Changes to a nanobody directed at a bacterial glutaredoxin

The target was a bacterial glutaredoxin: MKPVKVYSKSYCPFCHKAIQLLEEKNINVEIIDITGDEDRMMTLSSETNCDTVPQIFIGDDFIGGCDELMALEETGELEKLLEG

The starting nanobody, numbered sequentially along its chain, was: QVQLVESGGGLVQPGGSLRLSCAASGFNLRVYIVAWFRQAPGKEREGVSWLRVLSGTTTYVDSVKDRFTISRHNANNTVYLQMNMLKPEDTAIYYCAAGLLYIVIGDPSGYKYWGQGTQVTVSS

Here is the predicted structure of the unmutated complex.
Amino acid sequence: MKPVKVYSKSYCPFCHKAIQLLEEKNINVEIIDITGDEDRMMTLSSETNCDTVPQIFIGDDFIGGCDELMALEETGELEKLLEG
Amino acid sequence: QVQLVESGGGLVQPGGSLRLSCAASGFNLRVYIVAWFRQAPGKEREGVSWLRVLSGTTTYVDSVKDRFTISRHNANNTVYLQMNMLKPEDTAIYYCAAGLLYIVIGDPSGYKYWGQGTQVTVSS
């Protein structure tokens, strides 16, 4: 099963929503809090071409943020990505 | 079985139109980027059009802008490429590919799923 990382900021409602889904599904998630770390946010954004949080990775694959995670769950594709 | 299947290719006169279809089975296109690539004889495979299915965002290379339209119908797992004002230069095998939303869209190596290709021939 592939590791999951969530780059998160404190008090981010979408970050909390994404983490809650992963926890409800008993998925081990590494939560990386980058609140106030502008250099790390810039580095992350240059790698993903995305400037918001959460930023969610399954293995080495950037899957997007909260909306994308919810769509993966709704379509049944999240399970496939975790297992493959 | 995970599969992409193209259809709709054929022989057409210059100025004509064709509509290519790319149907997915075994996975849901909604959470993928879908791309059309093409390969003319003796040339490298090149990207033509891209659709980020979830957002609806479309991208085109300049040579097909205003002539080609990539789209999805809401109720199916199928992406289309409407090709209008076809030119002999558009003659190629057209391939459908699908990958994760945030890959480098012009790089074929980032795409996980590929169709078999469909021939488009613009007569001359």
């Amino acid at each position: 099963m592939k590791p999951v990382k969530v780059y998160s900021k404190s008090y981010c409602p979408f970050c909390h929503k994404a983490i809650q889904l992963l926890e409800e599904k008993n998925i081990n998630v590494e939560i990386i809090d980058i609140t106030g770390d502008e250099d790390r946010m810039m580095t992350l954004s240059s790698e993903t071409n995305c400037d918001t949080v959460p930023q969610i990775f399954i293995g080495d694959d950037f899957i997007g943020g909260c909306d994308e995670l919810m769509a993966l769950e709704e379509t049944g594709e999240l399970e496939k990505l975790l297992e493959g | 079985q995970v599969q992409l299947v193209e259809s709709g290719g054929g022989l057409v006169q210059p100025g004509g139109s064709l509509r290519l279809s790319c149907a997915a089975s075994g996975f849901n296109l909604r959470v993928y980027i879908v791309a059309w690539f093409r390969q003319a004889p003796g040339k490298e495979r090149e990207g033509v059009s891209w659709l980020r299915v979830l957002s609806g965002t479309t991208t085109y290379v300049d040579s097909v802008k205003d002539r080609f339209t990539i789209s999805r119908h809401n109720a199916n797992n199928t992406v289309y490429l409407q090709m209008n004002m076809l030119k002999p230069e558009d003659t190629a095998i057209y391939y459908c590919a699908a990958g994760l939303l945030y890959i480098v869209i012009g790089d074929p190596s980032g795409y996980k799923y590929w169709g078999q290709g469909t021939q488009v021939t613009v007569s001359s």

All structures and all shifts in binding described here come from computation, not from measurement.

Trial 1. The change Y102F removed the hydroxyl from Tyr102 in the binder's CDR3. The starting design, which served as the parent, had no reliable placement on the target, so the tyrosine had no known contacts. The change was predicted to be harmless but no real gain, and the parent was retained. In the variant, Phe102 lay against the target's strand residues Phe62, Ile63 and Gly64 and the helical Glu68, suggesting that a ring could sit there without a hydroxyl.

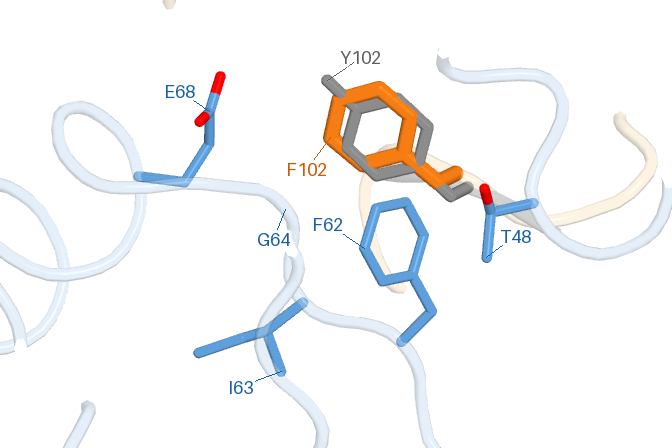
Y102F with target residues Phe62, Ile63, Gly64 and Glu68; in the close-ups the old side chain is gray, the new one orange and the target's residues blue. Throughout, dashed lines are the polar contacts of just the one model drawn; the text follows the consensus of the predictions, so the two can differ.

Trial 2. F27Y added a hydroxyl to Phe27 in CDR1, whose contacts were likewise undefined. The variant was expected to be a weaker binder and was dropped. It too lacked a dependable pose, leaving no structural explanation.

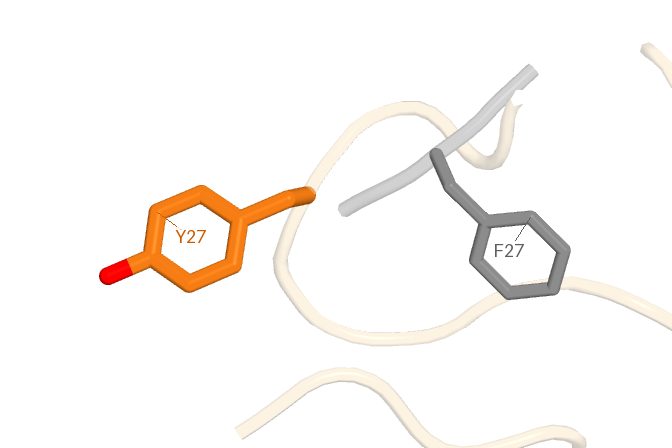
F27Y, with the old binder laid onto the new pose and no target residue near enough to draw.

Trial 3. R30H replaced the long, positively charged Arg30 of CDR1, which had no assignable partner, with a shorter, mostly neutral histidine. This was predicted to be harmful. The placement remained uncertain, so any role for the lost charge was conjecture.

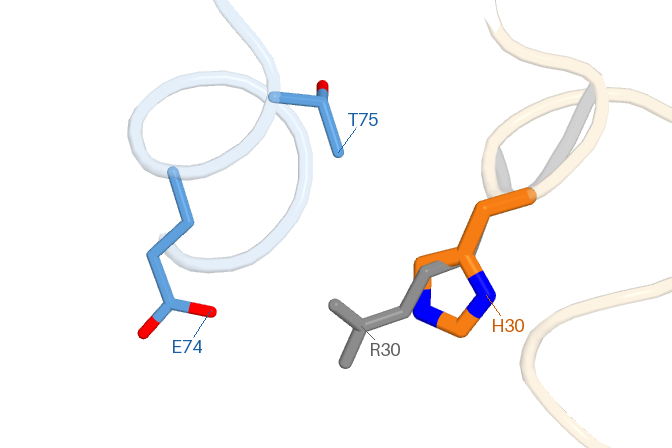
R30H with the target's Glu74 and Thr75.

Trial 4. F27A, L100V and Y102W together shrank a CDR1 side chain and a CDR3 side chain while enlarging the ring at 102. None of the old residues had established contacts. The combination was expected to give a weaker binder. No convincing complex emerged, and the loss could not be traced to any one change.

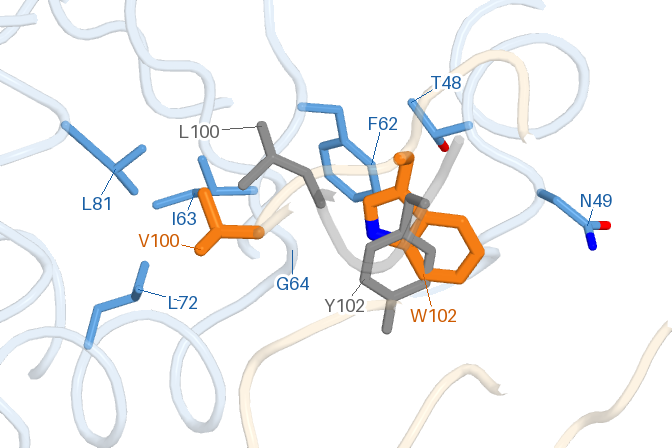
Y102W and L100V with target residues including Phe62, Ile63, Leu72 and Leu81.

Trial 5. Y32H, L54A and Y102H altered each of the binder's CDRs, turning two tyrosines into histidines and trimming a leucine, again with no known contacts to go on. The set was predicted to be harmful, and the starting design remained the parent. All three changes reduced nonpolar surface, which may have mattered, but the variant had no trustworthy pose in which to check.

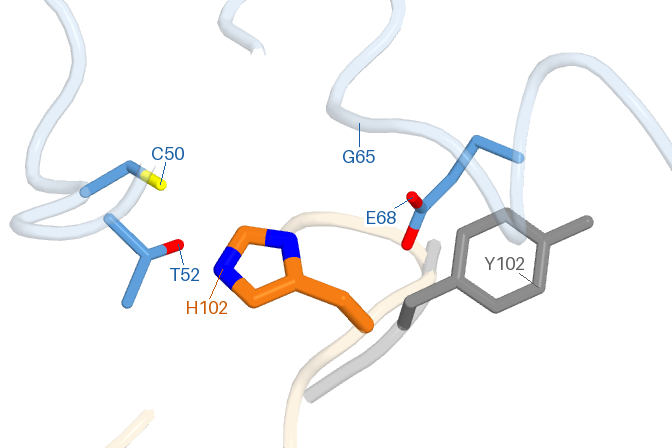
Y102H with the target's Cys50, Thr52, Gly65 and Glu68, the old binder laid onto the new pose.

Trial 6. V53G removed the side chain of Val53 in CDR2, which had no defined contact. This variant was expected to be a stronger binder and became the parent. It had a definite placement, with CDR1 against the target's helical surface and CDR3 reaching the neighboring strand. Gly53 itself made no consistent contact, so the benefit was probably indirect. Glycine allows backbone angles that valine resists, and may have let the loops settle.

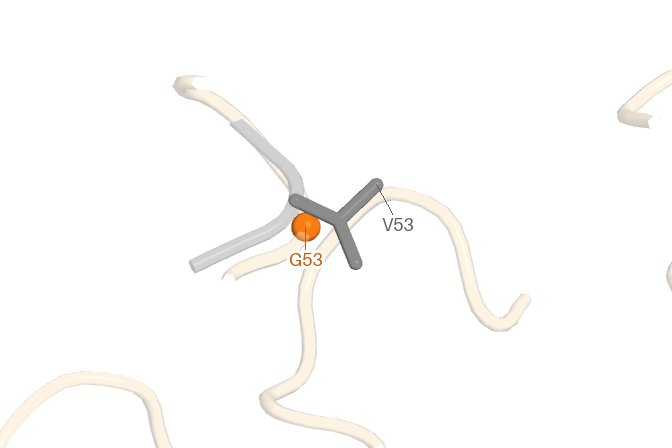
V53G, with no target residue close enough to be drawn.

Trial 7. F27R, R30D and L100V were made together. In the parent, Phe27 only grazed the target's Glu77 and Lys80, Arg30 formed a salt bridge with Glu74, and Leu100 rested on Asp61 and Leu81. The result was expected to be a much weaker binder, and it lost its defined pose. Aspartate could have repelled Glu74, and valine may have fallen short of Leu81, but these effects could not be separated from that of Arg27.

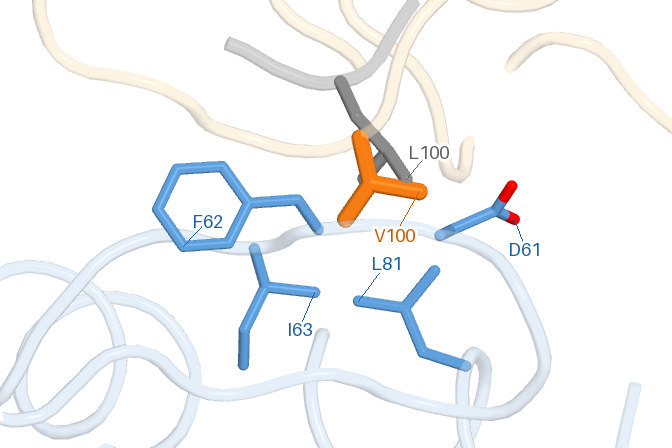
L100V with the target's Asp61, Phe62, Ile63 and Leu81.

Trial 8. This trial combined G26Y, F27H and Y102F. Gly26 had a backbone hydrogen bond to the target's Lys80, Phe27 brushed Glu77 and Lys80, and Tyr102 lay on Phe62, Ile63, Gly64 and Glu68, also hydrogen bonding to that glutamate. The changes were predicted to be helpful, and all three passed into the new parent. Tyr26 kept the backbone bond and added packing against Lys80, whose long aliphatic stem suits a ring. His27 hydrogen bonded to Glu77 and pressed against both Glu77 and Lys80. Phe102 gave up the hydrogen bond and the Ile63 contact but reached Cys50. Elsewhere, the binder's Val31 gained contact with Thr75, and its Leu100 with Ile63. A closer CDR1 fit is a plausible reason, since Y102F alone had been neutral, though that was in a different parent and no change was isolated here.

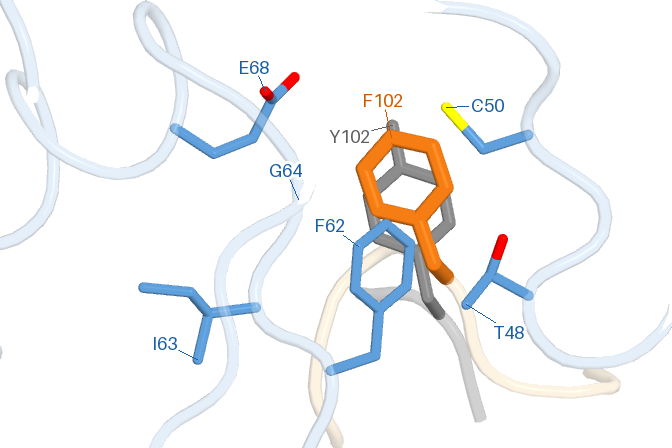
Y102F with target residues including Cys50, Phe62, Gly64 and Glu68.

Trial 9. Y32R put an arginine in place of Tyr32 in CDR1, which both leaned on the target's Glu77 and hydrogen bonded to it. The change was predicted to be very harmful, and the complex was no longer well defined. Arginine might seem a natural partner for glutamate, but a flexible charged chain apparently could not replace a rigid ring holding its hydroxyl in position.

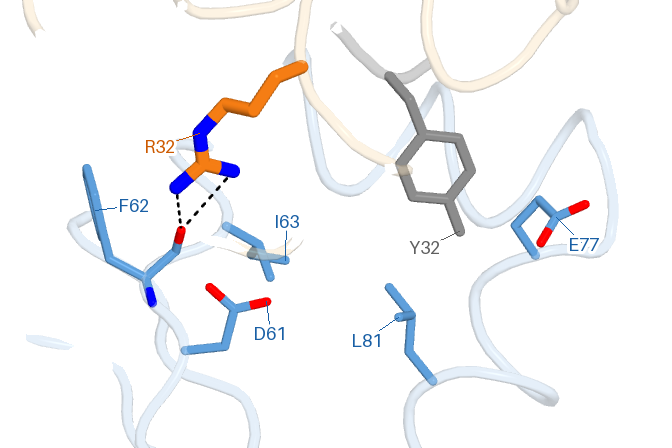
Y32R with target residues including Ile63, Glu77 and Leu81.

Trial 10. L100S exchanged Leu100, which sat against the target's Asp61, Ile63 and Leu81, for a small polar residue. A much weaker binder was expected, with no reliable placement. Ile63 and Leu81 offer a hydrophobic patch between strand and helix, and serine probably had neither the reach nor the nonpolar surface to cover it.

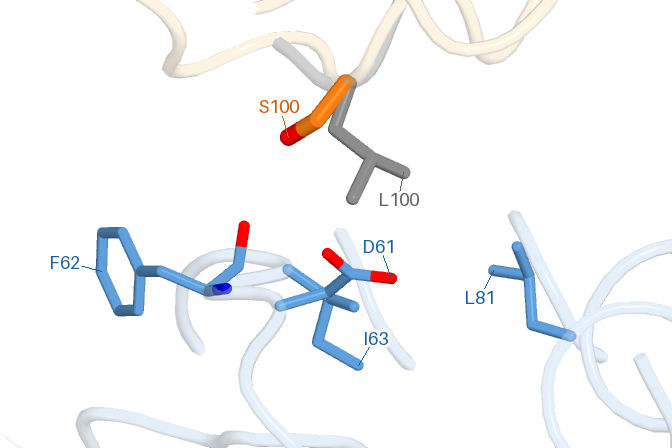
L100S with the target's Asp61, Phe62, Ile63 and Leu81, the variant laid onto the parent's pose.

Trial 11. F102T swapped the ring of Phe102, which contacted the target's Cys50, Phe62, Gly64 and Glu68, for a short branched side chain. This was predicted to be harmful. The binder took up a different pose, with Thr102 against Ala71 and Glu74. Gly64 has no side chain and so leaves room for a flat ring to lie on the strand, a surface threonine presumably could not fill.

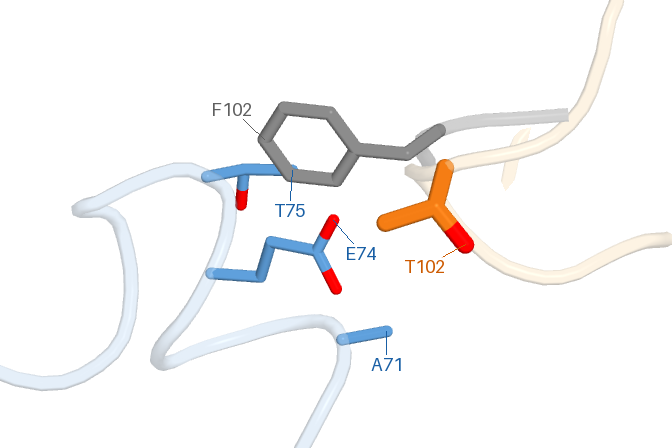
F102T with the target's Ala71, Glu74 and Thr75, the old binder laid onto the new pose.

Trial 12. F102S replaced the same ring, with its contacts on Phe62, Gly64 and their neighbors, by serine. The variant was expected to be a far weaker binder. The pose again shifted, and Ser102 found no lasting partner. Its larger loss compared with threonine was consistent with a need for nonpolar bulk here.

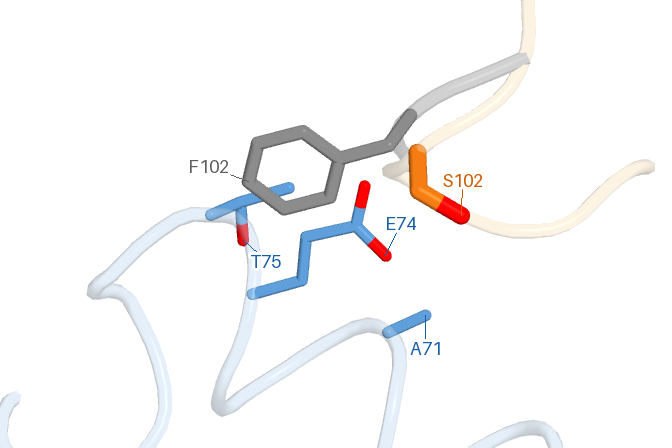
F102S with the target's Ala71, Glu74 and Thr75, the old binder laid onto the new pose.

Trial 13. H27R lengthened the side chain at 27 and gave it a full positive charge. His27 had been lodged against the target's Glu77 and Lys80, hydrogen bonding to the former. The change was predicted to be strongly harmful and left the pose unresolved. Any attraction to Glu77 may have been offset by repulsion from Lys80 and by the loss of a compact ring.

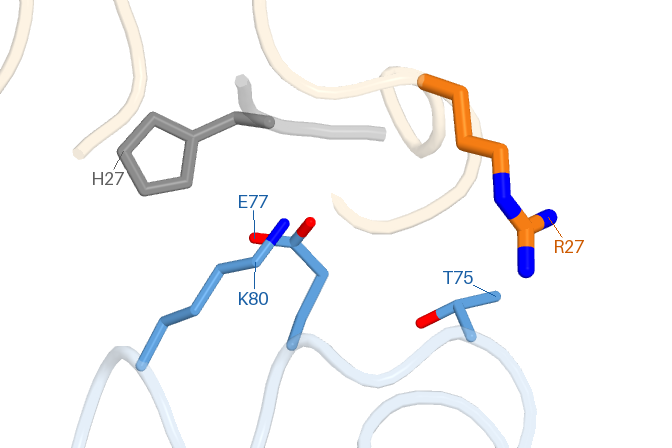
H27R with the target's Thr75, Glu77 and Lys80, the variant laid onto the parent's pose.

Trial 14. Y32I substituted a branched hydrocarbon for the tyrosine that packed and hydrogen bonded against the target's Glu77. The prediction was for a much weaker binder, and no clear pose survived. Isoleucine cannot donate a side-chain hydrogen bond. Taken with Y32R, this suggested that neither hydrophobicity nor a donor was enough alone, whereas tyrosine supplied both in a suitable shape.

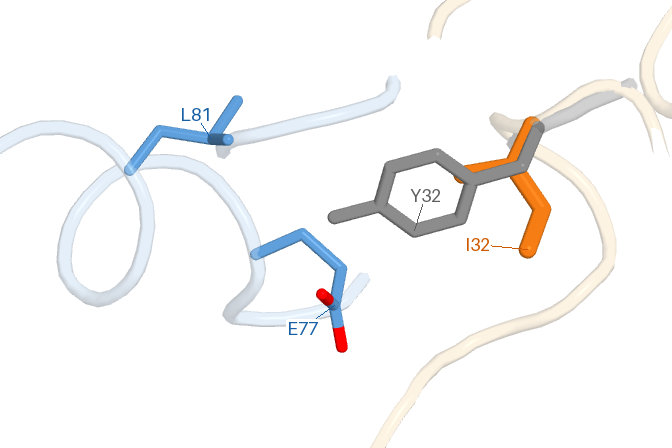
Y32I with the target's Glu77 and Leu81, the variant laid onto the parent's pose.

Trial 15. H27E placed a negative charge where His27 met the target's Glu77 and Lys80. It was predicted to be very harmful, and the placement became uncertain. Glutamate could in principle pair with Lys80, but would face another carboxylate in Glu77. With both charges faring badly, the site seemed to prefer a small, largely neutral ring.

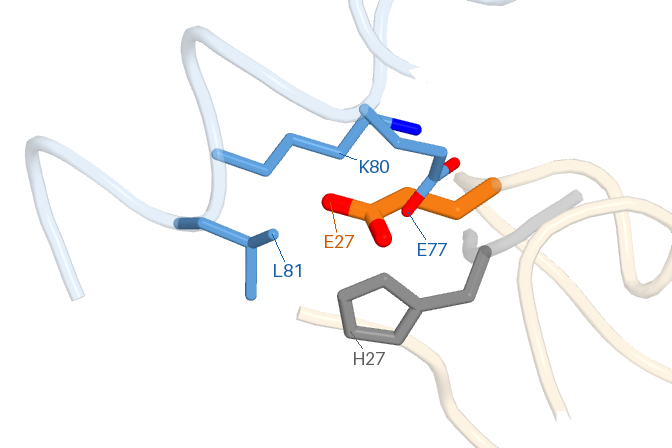
H27E with the target's Glu77, Lys80 and Leu81, the variant laid onto the parent's pose.

Trial 16. Y26V replaced Tyr26, which lay along the target's Lys80 and hydrogen bonded to it through the backbone. This variant was expected to be a far weaker binder and had no dependable pose. Lost packing may be only part of the reason, because glycine had supported the same bond in an earlier parent. Valine branches close to the backbone and may have distorted this part of the loop.

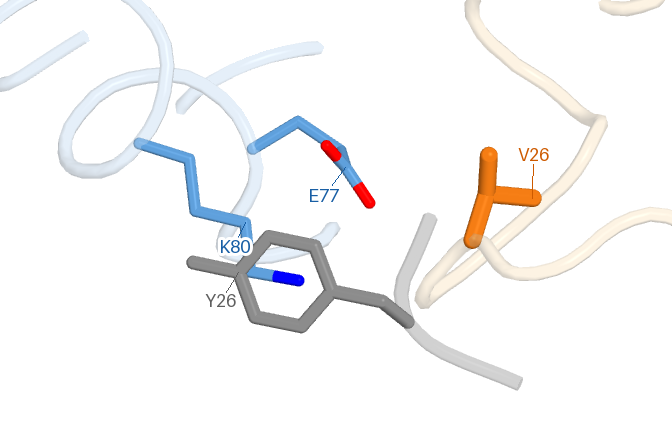
Y26V with the target's Glu77 and Lys80.

Trial 17. H27N, L100A and F102L reduced three interface residues at once. His27 had engaged the target's Glu77 and Lys80, Leu100 the patch around Ile63 and Leu81, and Phe102 the surface around Phe62 and Gly64. Together they were predicted to be very harmful, with no credible complex remaining. Each kept some of the old polar or nonpolar character, so size and shape probably mattered, although the individual effects were unknown.

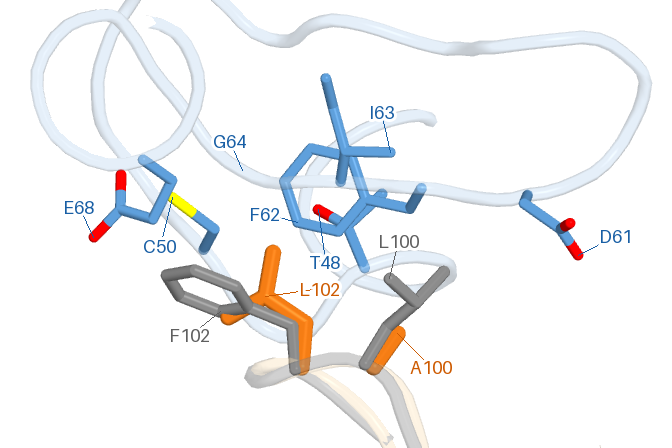
F102L and L100A with target residues including Asp61, Phe62, Ile63 and Gly64, the variant laid onto the parent's pose.

Trial 18. I105R turned the hydrophobic Ile105 of CDR3, which had no persistent contact with the target, into a charged residue. The change was predicted to be helpful and was kept. Arg105 made no persistent contact either, so the interface did not explain the gain. Arginine may be better suited to solvent, or may have offered long-range attraction to this acidic target.

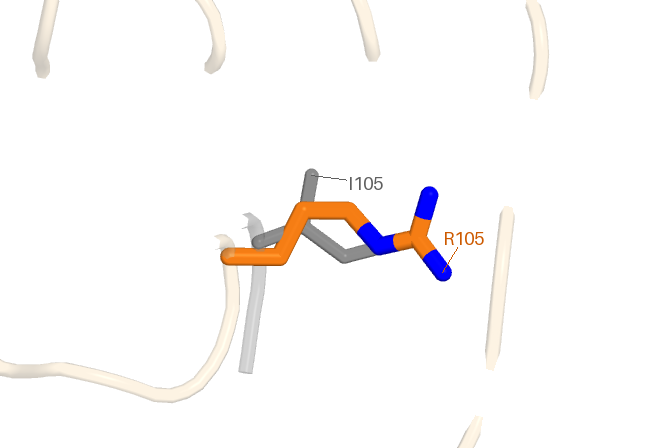
I105R, with no target residue near enough to be drawn.

The best design overall came from trial 18 and carried G26Y, F27H, V53G, Y102F and I105R. It had a confidently modelled interface and was expected to be a much stronger binder than the starting nanobody.

Its sequence was: QVQLVESGGGLVQPGGSLRLSCAASYHNLRVYIVAWFRQAPGKEREGVSWLRGLSGTTTYVDSVKDRFTISRHNANNTVYLQMNMLKPEDTAIYYCAAGLLFIVRGDPSGYKYWGQGTQVTVSS

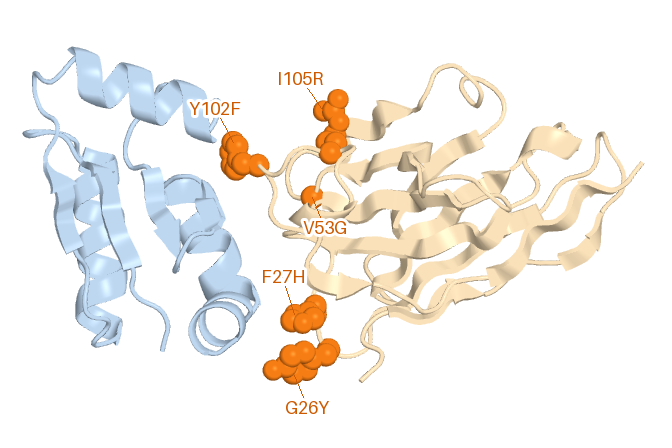
The whole final complex, with the target pale blue, the binder pale orange and the side chains that differ from the start shown as orange spheres.

On the target's helical surface, the predictions favor a binder that surrounds Glu77 and Lys80 with rings and neutral hydrogen-bonding groups. In the final model, CDR1 did this with Tyr26 along Lys80, His27 against both residues, and Tyr32 bonded to Glu77. The binder's Asn28 added a backbone bond to Glu77 and packing on Thr75, its Val31 covered Ala71, Leu72, Thr75 and Glu77, and its Leu54 met Glu68 and Ala71.

Along the target's strand, the predictions favor nonpolar bulk from CDR3: a leucine at 100 to span Asp61, Ile63 and Leu81, and a flat ring at 102 over Phe62, Gly64 and Glu68, with the hydroxyl apparently optional. The binder's Lys112 also formed a salt bridge with Asp61 and touched Leu81, though it lay near the like charge of the target's Lys2. It was never varied, nor were Asn28 and Val31. Away from direct contact, glycine at 53 and arginine at 105 were favored for reasons that remained uncertain.

The predictions argue against arginine or glutamate at binder position 27, arginine or isoleucine at 32, valine at 26, and small polar residues at 100 or 102. Although the target's face is rich in charge, the favored design met it mainly with close packing and well-placed hydrogen bonds.